Client: What surface does this nanobody cover? The target is a PA2169 family four-helix-bundle protein from Cyclobacteriaceae.

Target: MTHLEELTSTLNDLVLINNDRIEGYQNAIDSLEVQDADLKMLFAKMISNSRDHVSVLGDLILKAGGEIEEGTTASGKIFRSWMSIKSLFSGSDRTSILESCEGGEDAALKAYDMALSSDVEMNVGVRQALMDQRVSLSGDHNQVKKMRDLNKTLA

Starting nanobody: QVQLQESGGGLVQAGDSLRLSCAASGRTFRTANMGWFRQAPGKEREFVAGINVVFDTTHYADFVKGRFTISRDNVKNTVYLQMNSLKPEDTAVYYCAAGRRLKLPSSVDDVDYWGQGTQVTVSS

In silico complex, binder last:
């Protein structure tokens, strides 16, 4: 595998992780009731952030001579982190939804840490882009965690 | 380079249990998926079970029907396949497999590293 093929494979894994995130938050929105508008707005922001991440990653992949992959990490199998949210929501409350989302955020951060700690060669621009996306995801993770913790104390 | 070594195969009777082990060495930080495939004589290699180390999730082929359990010891970099209620049709060479991509393997083409295989023979 060439250096550029290793880079584009790594970047495409992050595309798939962001697509997982988009699908997971959409499933969460679809599971919420009308009175949960605050969470729906938060989750819509998470989707928008991941779409921006995919756009940046896609540009980097194309510049490296690769092709942008579609779909999610599950590739036709149930991906448990966000993909199982609907099975949790038979009468589920806000705390259960937020716990599933927080778990998915942990997985996304792990995927970026794997990419950044790998021996794949990245120029400074590529590495900075991944670090910026990780910072954005860390902020999003903190927002979900704070909302989860608030809901637990009110329960 | 990742090197995979299977162990634990053997000859057992129908209904018995067997535990396969796969020790990973080398650049194991480059593997996101580990699992097991099997190949019976004259048949294509087929997926049995997999574990994703990023998401801590497990996946099984439909024919497993709850009889097999995959697990991982992160300290030893070892993946296990506990096979219960074994049937003669489970007779095959079992291969440890690992992939670098986060995408779950759906075919042999998605596997980056193979072990040498261990024979499991189930007599009636």
């Amino acid at each position: 595998m060439t250096h550029l093929e290793e880079l584009t494979s790594t970047l495409n894994d992050l595309v798939l992780i962001n697509n997982d995130r988009i699908e997971g938050y959409q499933n969460a929105i679809d599971s919420l009731e009308v009175q949960d508008a605050d969470l729906k707005m938060l989750f819509a922001k998470m989707i928008s952030n991941s779409r921006d991440h995919v756009s940046v990653l896609g540009d980097l992949i194309l510049k490296a001579g690769g092709e942008i992959e579609e779909g999610t990490t599950a590739s036709g199998k149930i991906f448990r982190s966000w993909m199982s949210i609907k099975s949790l929501f038979s009468g589920s409350d806000r705390t259960s939804i937020l716990e599933s989302c927080e778990g998915g955020e942990d997985a996304a951060l792990k995927a970026y840490d794997m990419a950044l700690s790998s021996d794949v060669e990245m120029n400074v621009g590529v590495r900075q882009a991944l670090m910026d996306q990780r910072v954005s995801l860390s902020g999003d993770h903190n927002q979900v965690k704070k909302m989860r913790d608030l809901n637990k104390t009110l329960a | 380079q990742v090197q995979l070594q299977e162990s634990g195969g053997g000859l057992v009777q129908a209904g018995d249990s067997l535990r396969l082990s796969c020790a990973a060495s080398g650049r194991t930080f480059r593997t996101a998926n580990m699992g097991w495939f099997r190949q019976a004589p004259g048949k294509e290699r087929e997926f049995v079970a997999g574990i994703n180390v990023v998401f801590d999730t497990t996946h099984y082929a439909d024919f497993v029907k709850g009889r097999f359990t995959i697990s991982r010891d992160n300290v030893k970099n070892t993946v296990y396949l506990q096979m219960n209620s074994l049937k003669p049709e489970d007779t095959a060479v079992y291969y440890c497999a690992a992939g670098r991509r986060l995408k779950l393997p759906s075919s042999v083409d998605d596997v980056d590293y193979w072990g040498q295989g261990t024979q499991v023979t189930v007599s009636s």

Consultant: It covers two helical stretches and a neighboring loop, where acidic side chains border a hydrophobic patch. All structures here are computed, and each change in binding reflects a model's assessment of the interface, not a measurement. Numbering is sequential along each chain, with no antibody scheme.

Client: Binder Lys103, in CDR3, rests against target Leu16. What does K103N do?

Consultant: It ranks about the same, so the start remains the parent, the design that replacements build on. The pose shifts and Asn103 meets target Lys77, suggesting the original contact is dispensable.

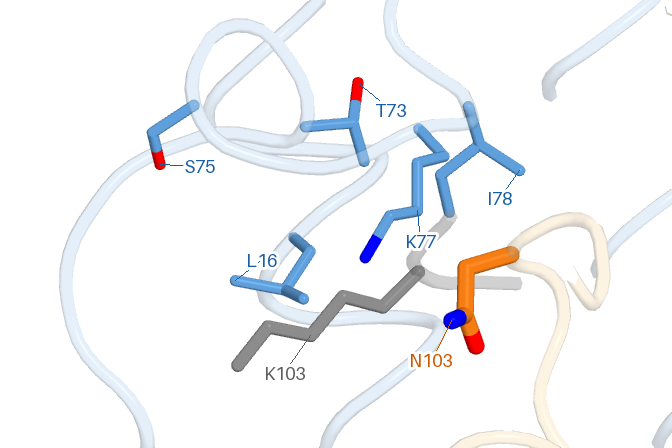
K103N near target Leu16 and Lys77, with the old side chain gray, the new one orange and target residues blue. Each close-up shows one of several predicted models, with close polar atoms joined by dashes; the description keeps to bonds found in a majority of the models.

Client: And P105I? That CDR3 proline has no lasting contact with the target.

Consultant: This design is predicted to bind better and becomes the parent. Ile105 makes no lasting contact either, so the contacts don't explain the gain.

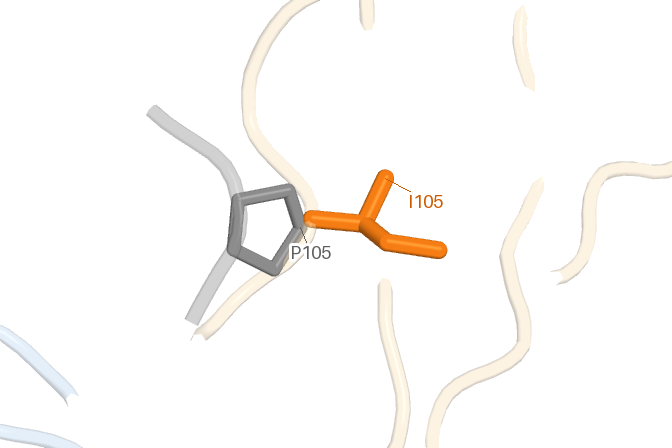
P105I, with no target residue close enough to draw.

Client: Binder Lys103 still lies against target Leu16. What about K103P?

Consultant: Computed binding drops sharply, and the parent stays. The variant has no reliable pose. Since asparagine is tolerated, the likely trouble is proline's constraint on the backbone rather than the lost charge.

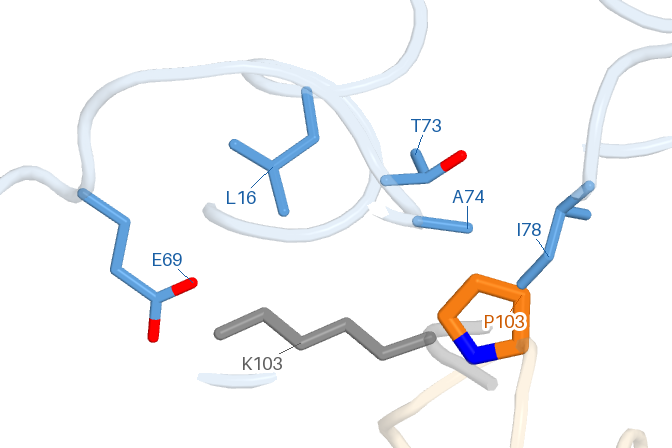
K103P laid onto the parent's pose, near target Leu16, Glu69 and Thr73.

Client: In CDR2, Phe55 touches target Ile17, Ile78, Phe79 and Ala107. How does F55R fare?

Consultant: It ranks far worse and is dropped. The binder cannot be placed with confidence, probably because a charged group suits this hydrophobic patch poorly.

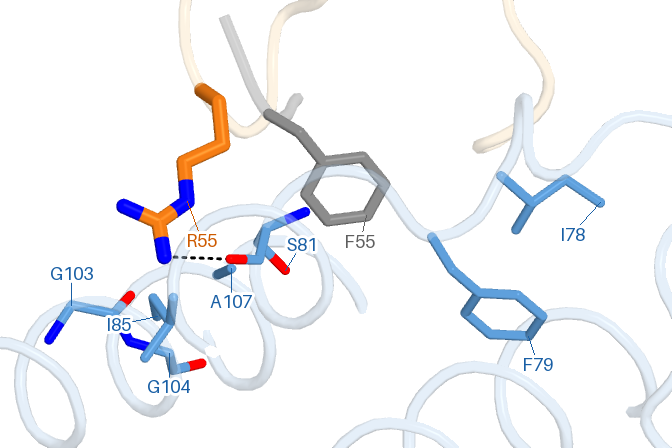
F55R near target Ile78, Phe79 and Ala107.

Client: What about F55Y, at that same patch?

Consultant: It is predicted to bind far more tightly and becomes the parent. Tyr55 hydrogen-bonds to target Asp20 and lies against target Trp82 and Ala107. It seems to preserve aromatic packing while offering a hydroxyl to the nearby acid. Elsewhere, binder Thr31 meets target Met114, and binder Leu104 gains a backbone-to-backbone hydrogen bond with target Thr73. Binder Arg30 loses its salt bridge to target Asp119, and binder Val54 leaves target Lys110.

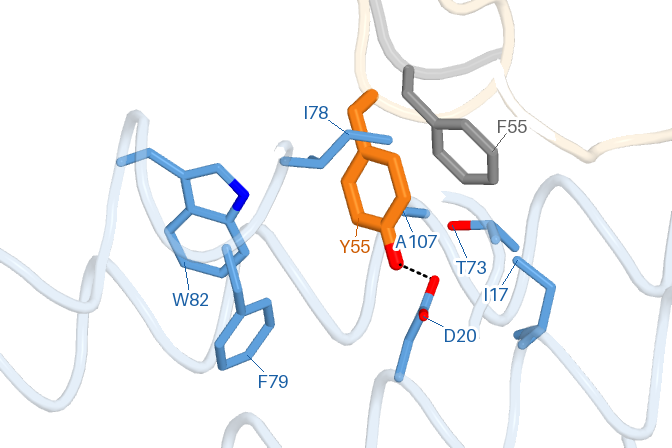
F55Y near target Asp20, Trp82 and Ala107.

Client: Arg101 in CDR3 touches target Ser9 and forms salt bridges with target Asp13 and Glu69. What happens with R101I?

Consultant: It is expected to be a much weaker binder, so arginine stays. Ile101 touches only target Asp13, and the pose shifts, bringing binder Phe29 onto the target while binder Tyr55 leaves target Trp82. The salt bridges probably hold the nanobody in register.

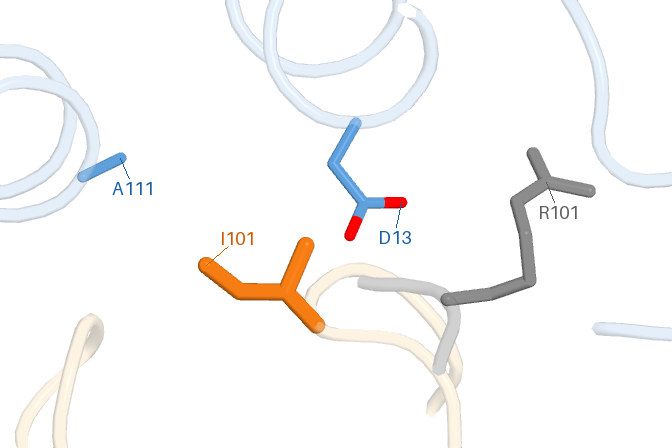
R101I near target Asp13 and Ala111, with the parent laid onto the new pose.

Client: Next door, binder Leu102 sits against target Asp13 and Ile17, its backbone hydrogen-bonded to that aspartate. How does L102K do?

Consultant: Computed binding falls steeply, leaving the parent unchanged. No dependable pose emerges. Despite the nearby acid, burying a charge in leucine's place may be too costly.

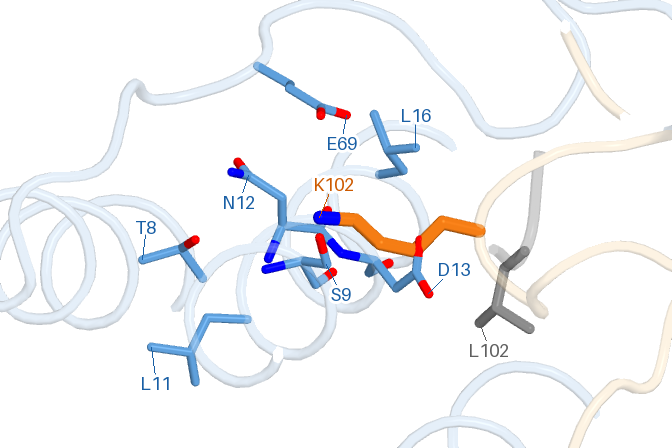
L102K laid onto the parent's pose, near target Asp13, Leu16 and Glu69.

Client: And L102R, replacing the same leucine beside target Asp13 and Ile17?

Consultant: It ranks far worse and is discarded too. Again the pose is uncertain. Both results suggest this spot disfavors long, positively charged side chains.

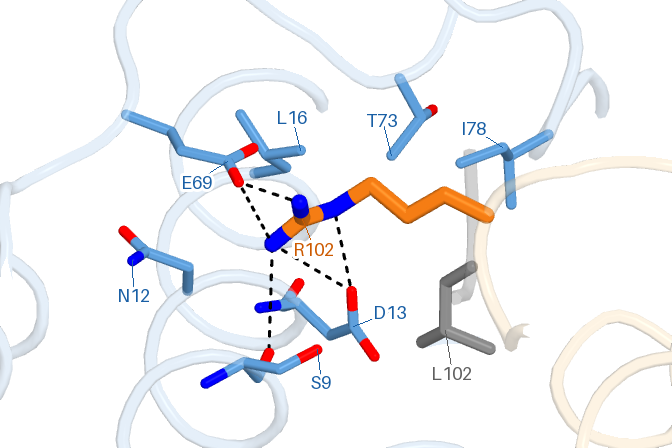
L102R near target Asp13, Leu16 and Glu69.

Client: Val53 in CDR2 makes a backbone hydrogen bond to target Lys110. What does V53W change?

Consultant: Computed binding holds about level, and valine stays. Trp53 lies against target Lys110 and Met114, while binder Val54 trades target Met114 for Ala107 and binder Asp56 loses its salt bridge to target Lys110. The gains and losses may cancel.

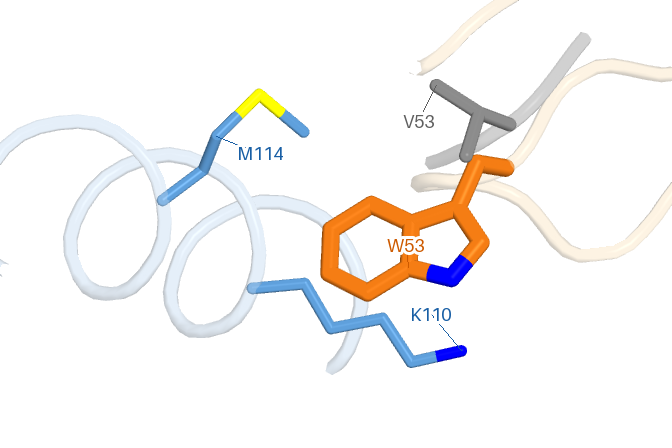
V53W beside target Lys110 and Met114.

Client: Asn52, also in CDR2, has no consistent target partner. What about N52S?

Consultant: That design ranks better and is the new parent. Ser52 has no consistent partner either, but binder Val54 gains contact with target Ala107, and binder Ser106 with target Lys77. The bridge from binder Asp56 to target Lys110 is lost. The benefit looks indirect, perhaps from the loops settling differently.

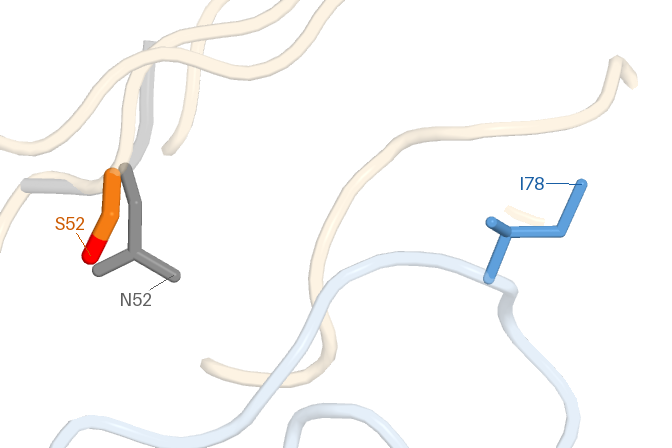
N52S near target Ile78.

Client: And T58L, at another CDR2 position without a steady contact?

Consultant: The ranking hardly moves, so the parent stands. Leu58 also finds no regular partner, which probably explains the indifference.

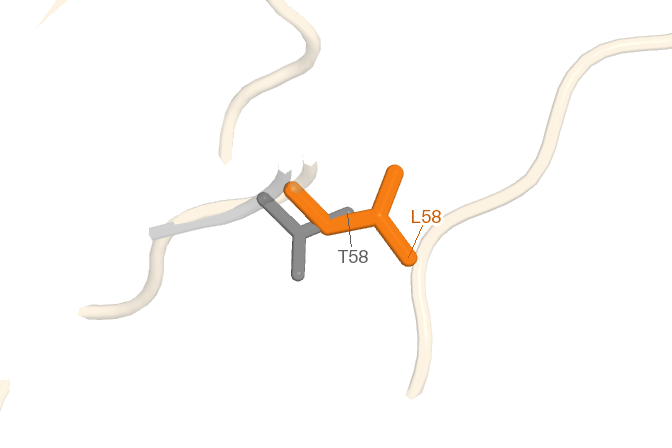
T58L, with no target residue near enough to show.

Client: Leu104 in CDR3 touches target Ala74 and Phe79 and bonds to the backbone of target Thr73. How does L104V compare?

Consultant: It is predicted to bind about as well, and leucine stays. Val104 keeps all those contacts, so the longer side chain appears unnecessary.

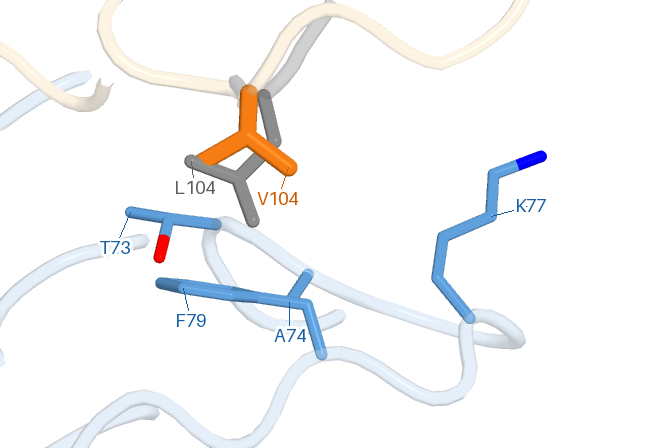
L104V near target Thr73, Ala74 and Phe79.

Client: Val54 in CDR2 nestles among target Ala107, Ala111 and Met114. What does V54A do?

Consultant: It is predicted to bind more weakly and isn't kept. Ala54 only grazes target Ala107 and Lys110, and binder Thr31 and Ser106 lose their packing against the target. Binder Tyr55 adds contacts, but a methyl group seems too small to cover this helix face.

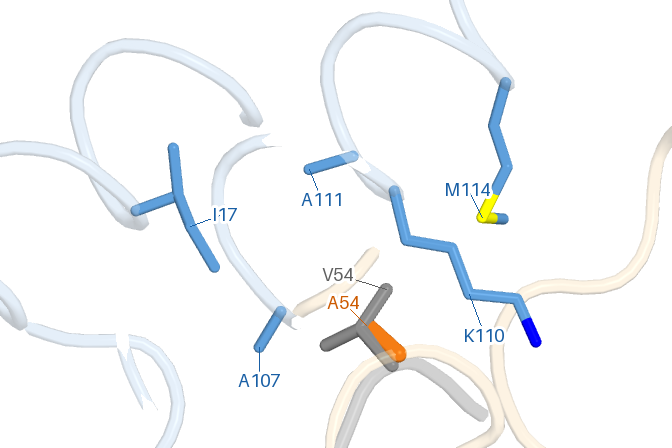
V54A near target Ala107, Ala111 and Met114.

Client: Back at binder Leu104, against target Ala74 and Phe79, what about L104E?

Consultant: Computed binding is essentially unchanged, and the parent remains. Glu104 keeps the backbone bond to target Thr73 and the contact with target Ala74, trading target Phe79 for a salt bridge with target Arg80. The backbone bond, shared by leucine, valine and glutamate, probably matters more than the side chain.

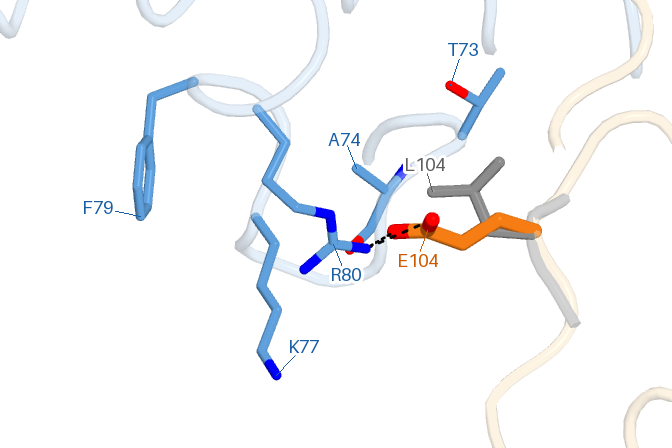
L104E near target Thr73, Ala74 and Arg80.

Client: Binder Tyr55 hydrogen-bonds to target Asp20 and touches target Trp82 and Ala107. How does Y55W fare?

Consultant: It ranks far worse, so tyrosine stays. Trp55 touches target Ile17, Asp20, Trp82 and Ala107, but its hydrogen bond goes to target Thr73. Binder Arg30 regains target Asp119, while binder Thr31 leaves target Met114. The larger ring apparently cannot make up for tyrosine's fit and its bond to the acid.

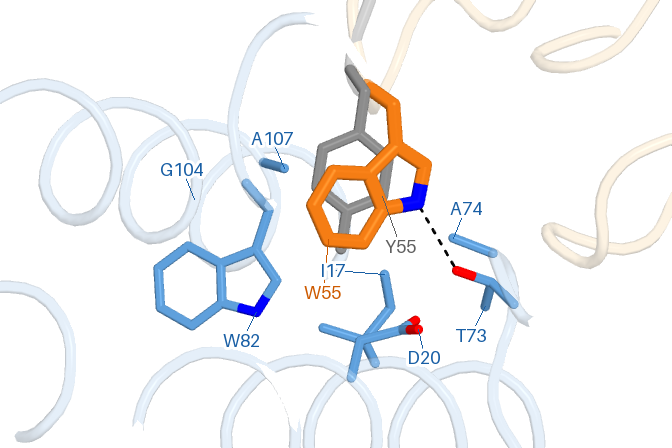
Y55W near target Asp20, Thr73 and Trp82.

Client: Which design comes out best overall?

Consultant: N52S/F55Y/P105I, which is predicted to bind far better than the start and has a confidently modelled interface.

Its sequence: QVQLQESGGGLVQAGDSLRLSCAASGRTFRTANMGWFRQAPGKEREFVAGISVVYDTTHYADFVKGRFTISRDNVKNTVYLQMNSLKPEDTAVYYCAAGRRLKLISSVDDVDYWGQGTQVTVSS

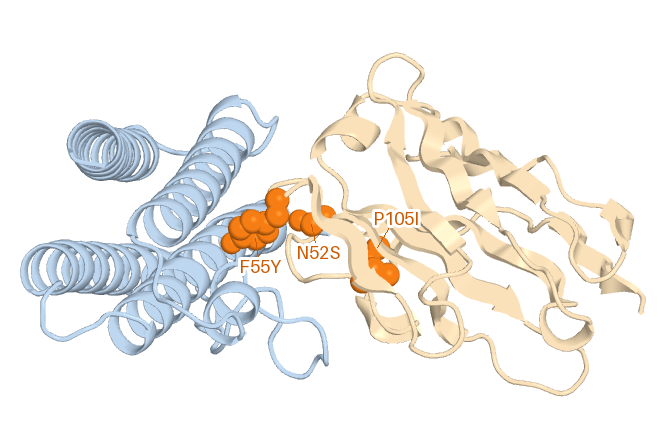
The final complex, with the target pale blue, the binder pale orange and the N52S/F55Y/P105I side chains as orange spheres.

Client: So what does this target want from a binder?

Consultant: In CDR2, the predictions favor tyrosine at 55, reaching target Asp20 and Trp82, and a hydrophobic side chain such as valine at 54, covering target Ala107, Ala111 and Met114. In CDR3, they favor arginine at 101, paired with target Asp13 and Glu69, leucine at 102, and a backbone bond from 104 to target Thr73. Binder Ser52 and Ile105 are favored without steady contacts of their own.

Binder positions 53, 58 and 104 tolerate the replacements tried, as 103 does asparagine. The predictions argue against arginine or tryptophan at 55, shrinking 54, removing the salt bridges at 101, positive charge at 102 and proline at 103.